# Side-chain changes in a minibinder against KhpA

The target is the RNA-binding protein KhpA.

Target sequence: MGRAGAVLKYIVEHIVDDPSQISIGATTDDRGPVLLLSVAEEDRGKVIGRQGRIVQAIRTVVKAATVGTGERVSVEIVD

Starting minibinder sequence: PKLIRSILRLLLRFLPGNEELAKSAATEFFYNYMADELGEEGDDPEVQERIRRMAEREVSKIMEEVLRELQ

Backbone model:
């Protein structure tokens, strides 16, 4: 799990009520690597936030953490 | 603020020599986190401006503390 995955996991662990259901998968699309985040159903709203504020904030931190890598890593929330 | 301190430590580990980017990213995160906690009140531009200024101050303070610890 790369730098982006470590940052994502760390942030989400501190947001959710049930960290044991955090799952981070990885795939690649035509834009580059994609991290697939899954959390307990009860925690999805906490990770997304009102108007998507929290997931946007998470993406900002992940983007910053990966600046030196040259990769554009996307984060998507899945079931 | 424990989360913000930990985010800053992590970013500074990954971005040595780019303290401004680490500070900016942590500030944006803290701002959005606080705005989300306020619900509808966090949608008011005056409240958002106040939160942003507070986030900037708090993150700057925490960053100075973290940088001292990393010596």

All structures and effects on binding described here are computed predictions, not measurements.

## F29M, N32Y and D43Q

In the starting binder, the first incumbent, F29 on helix 2 rests against target I11, A57 and V61. Nearby N32 meets target R53 and A57, and loop residue D43 forms salt bridges with target R50 and R53. Of the incumbent and the triple variant, the better predicted binder is by far the incumbent.

M29 loses target I11, Y32 keeps the same partners, and Q43 forms neither salt bridge. Lost packing and lost charge pairing may both contribute.

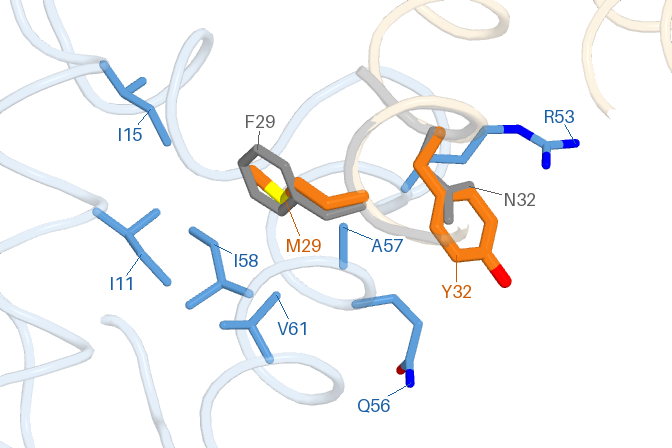
F29M and N32Y, with old side chains gray, new ones orange and target residues, including I11, R53, A57 and V61, blue. These views use one predicted model apiece and draw its polar contacts as dashes; only those that persist from model to model count as bonds in the text.

## F29K and Y33Q

Binder F29 covers the nonpolar patch of target I11, A57 and V61, and Y33, a turn along, lies against target I54. Predicted binding by the variant trails far behind the incumbent's.

K29 retains only target A57, and Q33 merely grazes target I54. Polar groups probably suit this hydrophobic surface poorly.

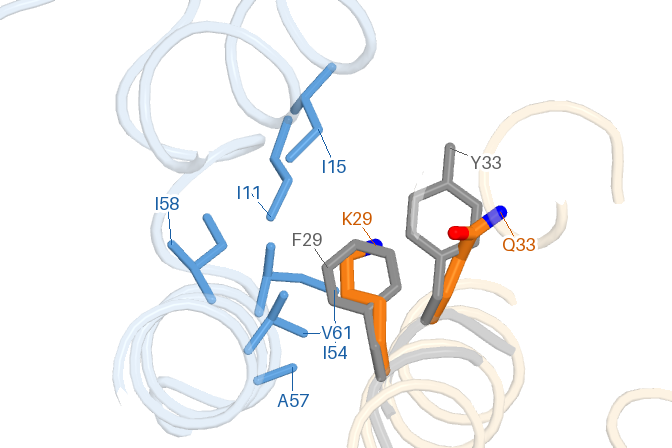
F29K and Y33Q near target I11, I54, A57 and V61.

## A35L

Binder A35, on helix 2, contacts target R53. A35L is a predicted gain for binding and is carried forward.

Leucine keeps the same partner and may cover more of the arginine's aliphatic stem.

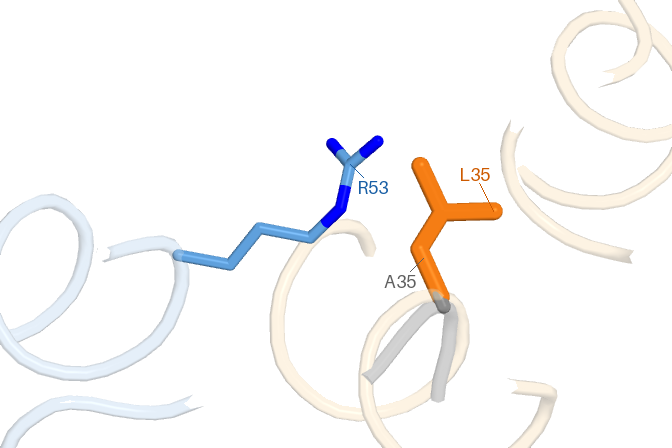
A35L beside target R53.

## A25E

Binder A25, on helix 2, lightly touches target T60, V61 and A64. Judged against the incumbent, the A25E design's modelled hold is looser.

E25 contacts target A64, but binder L21 loses target A64 and V67. Glutamate may be too large or too polar for this space.

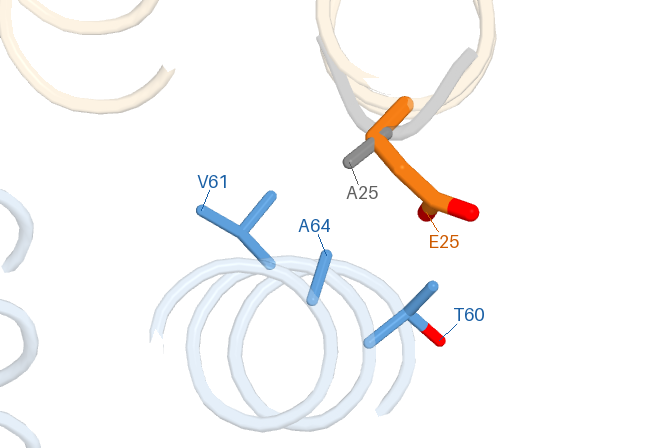
A25E facing target T60, V61 and A64.

## Y33F

In the incumbent, Y33 only brushes target I54. For predicted binding, Y33F is inconsequential, and tyrosine stays.

F33 packs more fully against target I54. The hydroxyl appears dispensable.

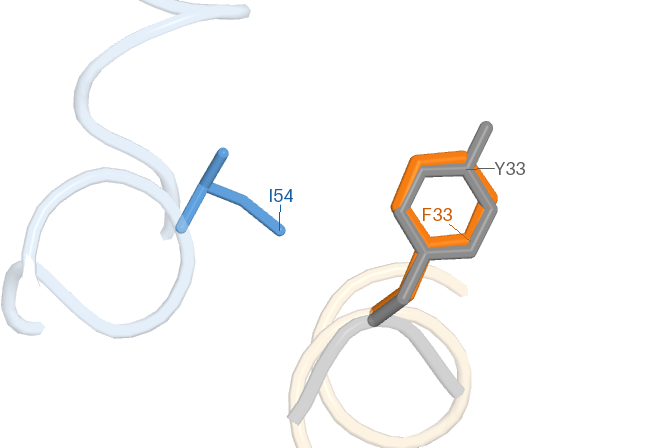
Y33F beside target I54.

## E40Q

Binder loop residue E40 makes marginal contact with target R50. Of the incumbent and the E40Q design, neither is predicted to bind better, so E40 remains.

Q40 is equally peripheral, which suggests that the charge here contributes little.

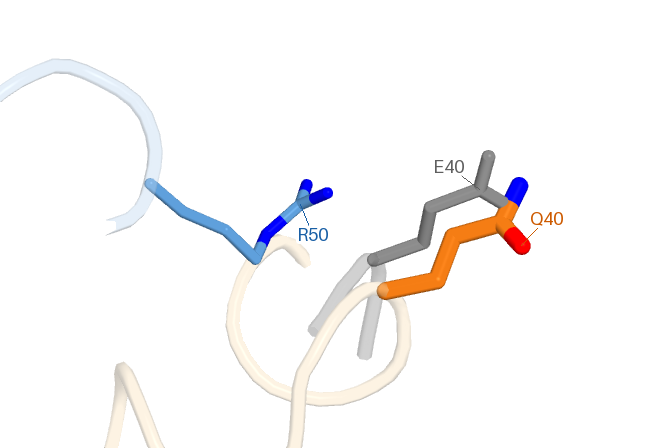
E40Q near target R50.

## L11D

Binder L11, on helix 1, sits against target V61, A64 and A65. Computed binding by the L11D design falls far short of the incumbent's.

D11 scarcely reaches target V61 and A65, and binder F14 loses a backbone hydrogen bond to target R3. A carboxylate likely pays to shed water here and finds no partner in return.

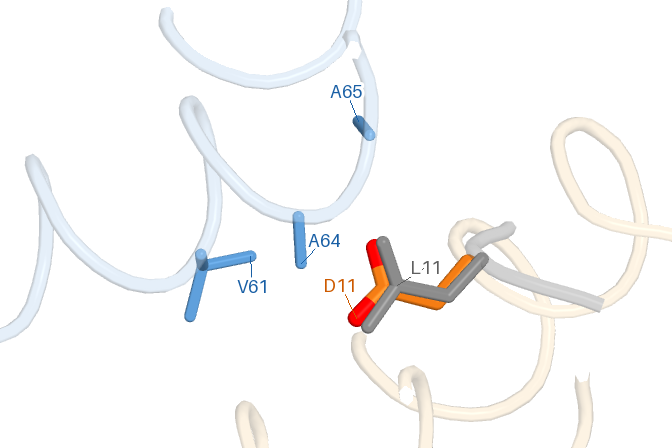
L11D facing target V61, A64 and A65.

## F29W

The ring of binder F29 contacts target I11, A57 and V61. F29W is predicted to be binding-neutral and is not adopted.

W29 keeps target I11 and A57 and adds I15, I54 and I58, but loses V61. The site seems to accept a larger aromatic ring without rewarding its wider reach.

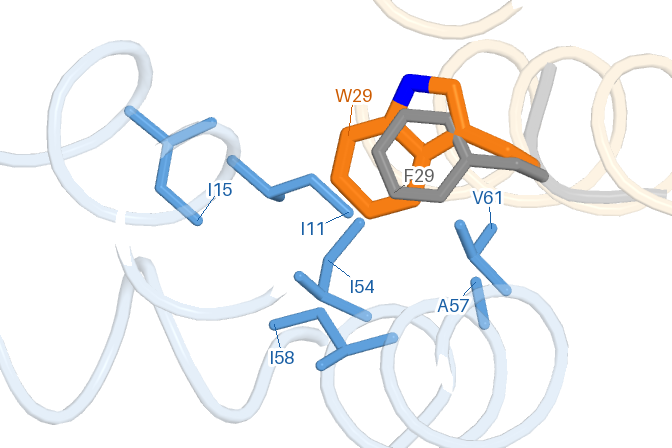
F29W among target I11, I15, I54, A57, I58 and V61.

## L10T and G39E

Binder L10, on helix 1, lies against target V7 and Y10, while the backbone of loop residue G39 hydrogen-bonds to target R50. Compared with the incumbent, this design has a looser predicted hold.

T10 loses target Y10 and only skims V7, whereas E39 preserves the backbone bond. Lost packing at position 10 is the likelier cause, though the changes are not separated.

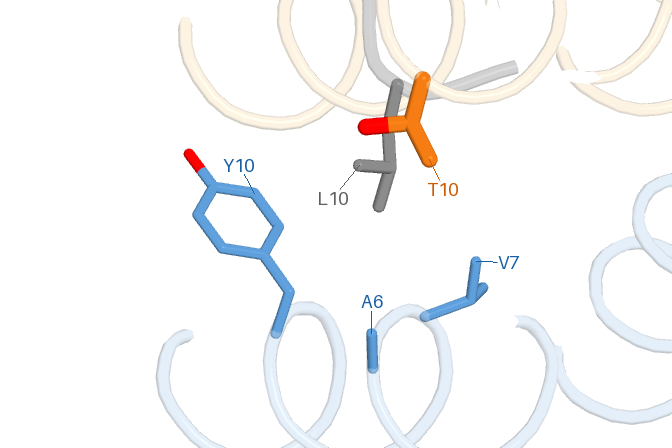
L10T near target A6, V7 and Y10.

## N32L

Binder N32 now contacts only target R53. For modelled binding, N32L is beneficial, and this design becomes the incumbent.

L32 spans target R53, Q56 and A57, and the backbone of binder G42 gains a hydrogen bond to target R53. Leucine probably matches the nonpolar parts of this target helix better than an amide does.

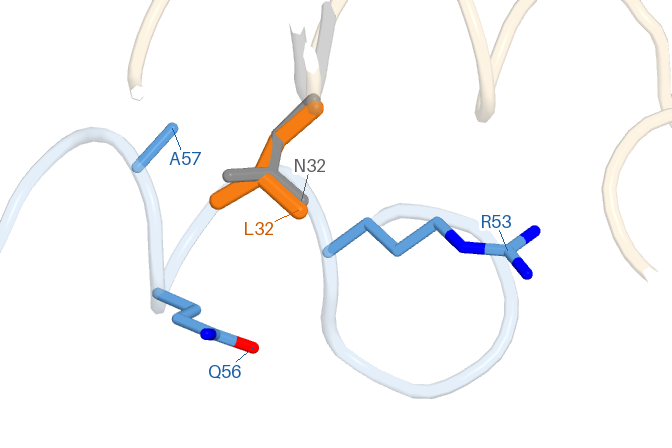
N32L against target R53, Q56 and A57.

## S6L and F14L

On binder helix 1, S6 touches and hydrogen-bonds to target Y10. F14 contacts target R3 and V7, with a backbone hydrogen bond to R3. Of the incumbent and the double variant, the better predicted binder is the variant, and both changes are kept.

L6 lies across target Y10 and H14, L14 retains only packing with target R3, and both hydrogen bonds disappear. Added nonpolar contact at position 6 may outweigh the losses, but neither change is tested alone.

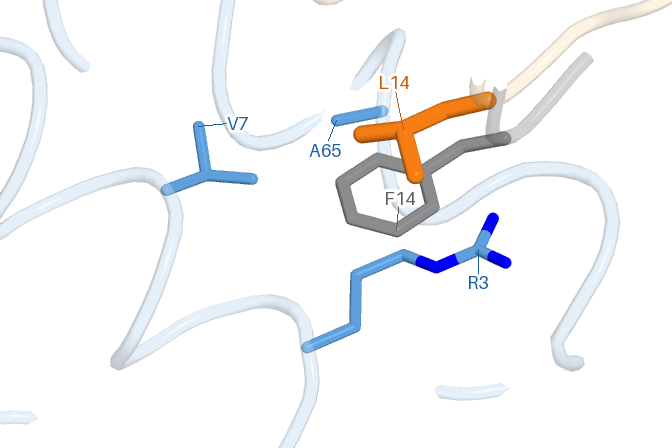
F14L near target R3, V7 and A65.

## G42A

Binder loop residue G42 hydrogen-bonds through its backbone to target R53. Predicted binding by the G42A design resembles that of the incumbent, which is retained.

A42 loses the bond and hardly meets target R53, so this bond appears to matter little.

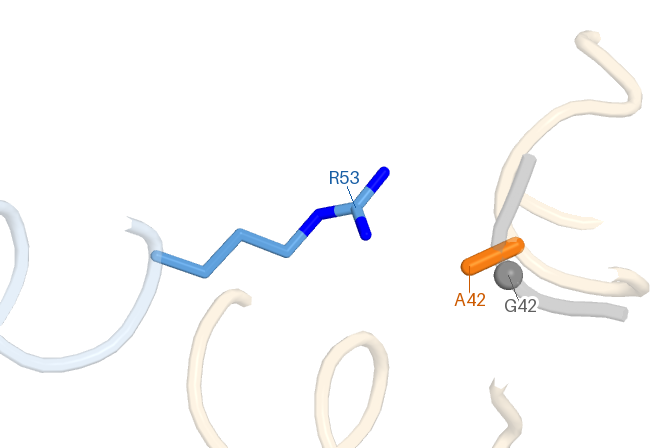
G42A beside target R53.

## L3Y, F29L and D43F

Binder L3, on helix 1, touches target H14, and F29 contacts target I11, A57, I58 and V61. D43 pairs with target R50 and R53 and hydrogen-bonds to Q51. Together, the changes are a large predicted loss for binding.

Y3 keeps target H14, L29 loses target I11 and I58, and F43 rests on target Q51 and R53 without salt bridges. As in the first design, the ring and the acid are removed together, and either loss could be responsible.

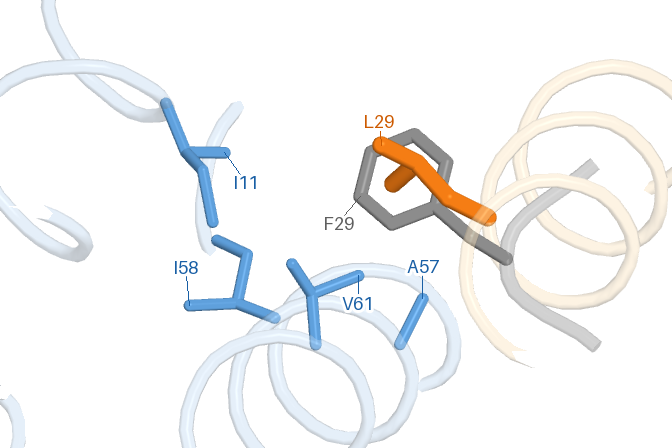
F29L among target I11, A57, I58 and V61.

## A25V

Binder A25 sits just within reach of target T60, V61 and A64. Against the incumbent, the A25V design's computed hold is looser.

V25 engages these residues, but binder L11, L21 and E28 lose target V61, V67 and T60, respectively. Together with A25E, this suggests that extra bulk here disturbs neighbouring packing, whatever its polarity.

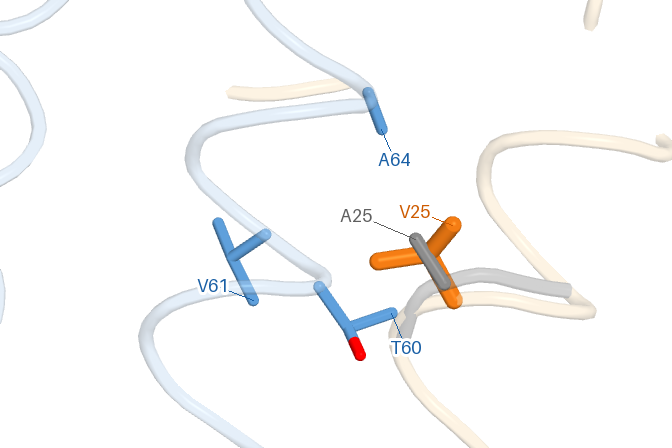
A25V facing target T60, V61 and A64.

## L8A, L10M and Y33R

Binder L8, on helix 1, has no stable target contact. L10 meets target V7 and Y10, and Y33 meets target I54. For predicted binding the combination is beneficial, and all three changes enter the incumbent.

A8 stays off the interface, M10 and R33 keep their predecessors' partners, and binder I7 regains target I11. These similar contacts do not clearly explain the gain or assign it to one change.

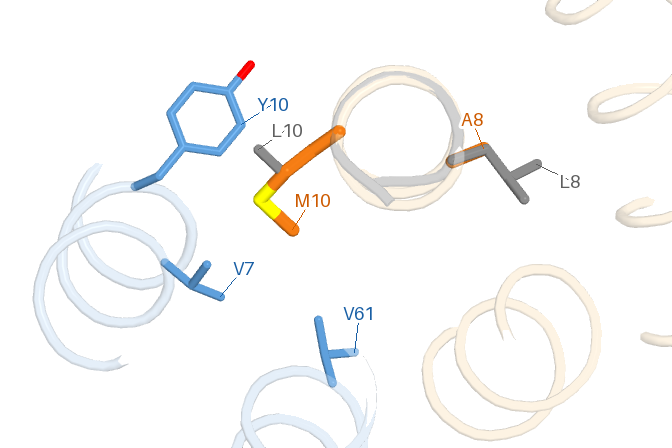
L10M and L8A with target V7, Y10 and V61.

## P1S, I7V and L21I

The binder's terminal P1 makes no lasting contact. I7 on helix 1 touches target I11 and V61, and L21 on helix 2 touches target A64 and V67. Neither this design nor the incumbent is the better predicted binder, so the incumbent stands.

S1 remains free, V7 keeps only target V61, and I21 only target A64. Conservative aliphatic changes seem tolerable at these sites.

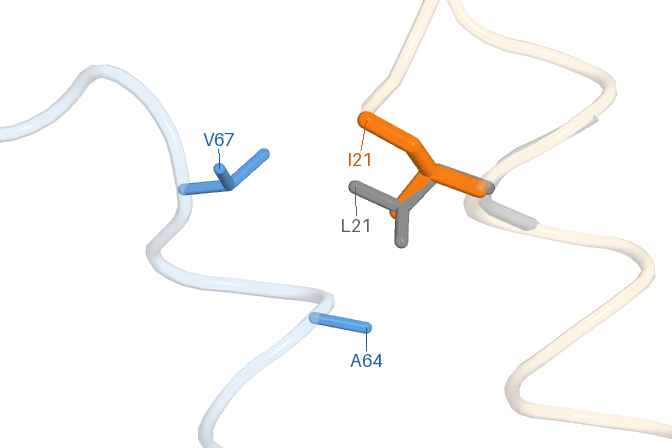
L21I near target A64 and V67.

## F29E

Binder F29 lies on target I11, A57 and V61. Modelled binding by the F29E design trails the incumbent's by a wide margin.

E29 still meets target A57 and V61, but both it and binder I7 lose target I11. This change isolates position 29, and the likely cost is exchanging a ring for a charge on a hydrophobic patch.

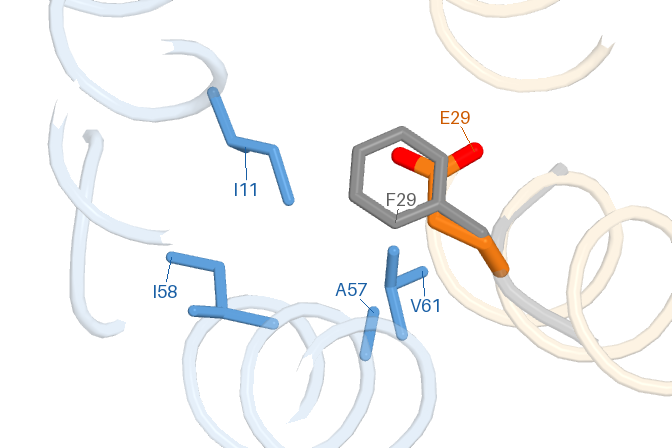
F29E among target I11, A57, I58 and V61.

## L3S, L6F and G42E

Binder L3 contacts target H14, L6 contacts target Y10 and H14, and the G42 backbone bonds to target R53. The combination is a predicted loss for binding and is not kept.

S3 leaves the interface, while F6 adds target I11. E42 forms salt bridges with target R50 and R53, but binder D43 loses its bridge to R50. Competition between the acids or lost packing at position 3 may outweigh the additions.

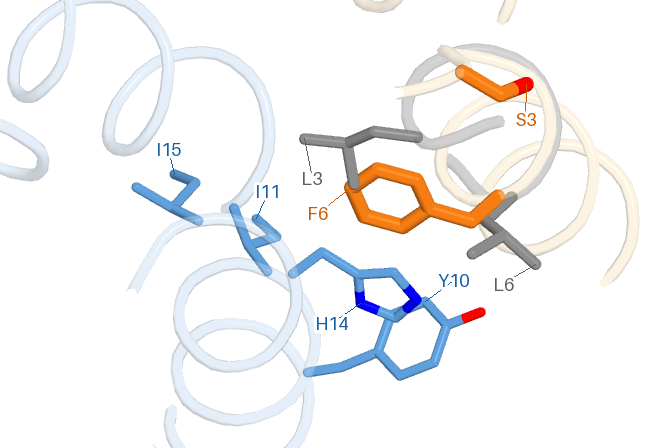
L6F and L3S near target Y10, I11, H14 and I15.

## The design with S6L, L8A, L10M, F14L, N32L, Y33R and A35L

The best design overall carries these seven changes. It is predicted to bind far better than the starting binder, and its interface is modelled with confidence.

Final sequence: PKLIRLIARMLLRLLPGNEELAKSAATEFFYLRMLDELGEEGDDPEVQERIRRMAEREVSKIMEEVLRELQ

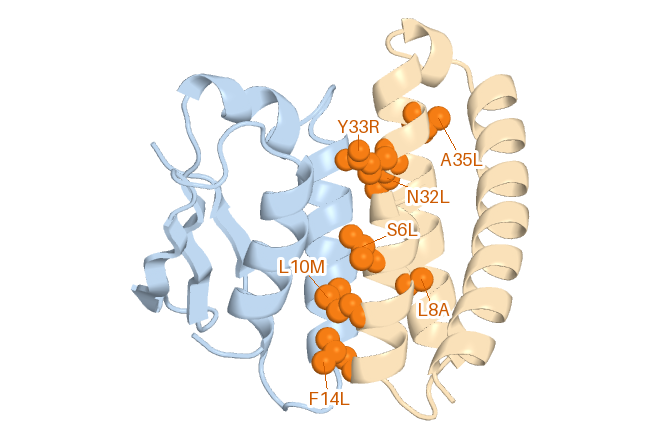
The final complex, with the target pale blue, the binder pale orange and side chains that differ from the start as orange spheres.

## What the predictions favor against KhpA

The predictions favor hydrophobic coverage of the target's helices. Binder position 29 does best with an aromatic ring, phenylalanine or tryptophan, over the patch around target I11 and A57. Leucine suits position 11, against target V61 and A65, and positions 32 and 35, alongside target R53.

Designs with several changes give less direct support for long nonpolar side chains at binder positions 3, 6 and 10, facing target H14, Y10 and V7. They likewise support an acid at position 43, paired with target R50 and R53. Position 33 accommodates tyrosine, phenylalanine or, in combination with other changes, arginine.

The predictions disfavor an acid at binder position 11, a charge at 29, and enlarging the alanine at 25, where new contacts come at the expense of neighbouring ones.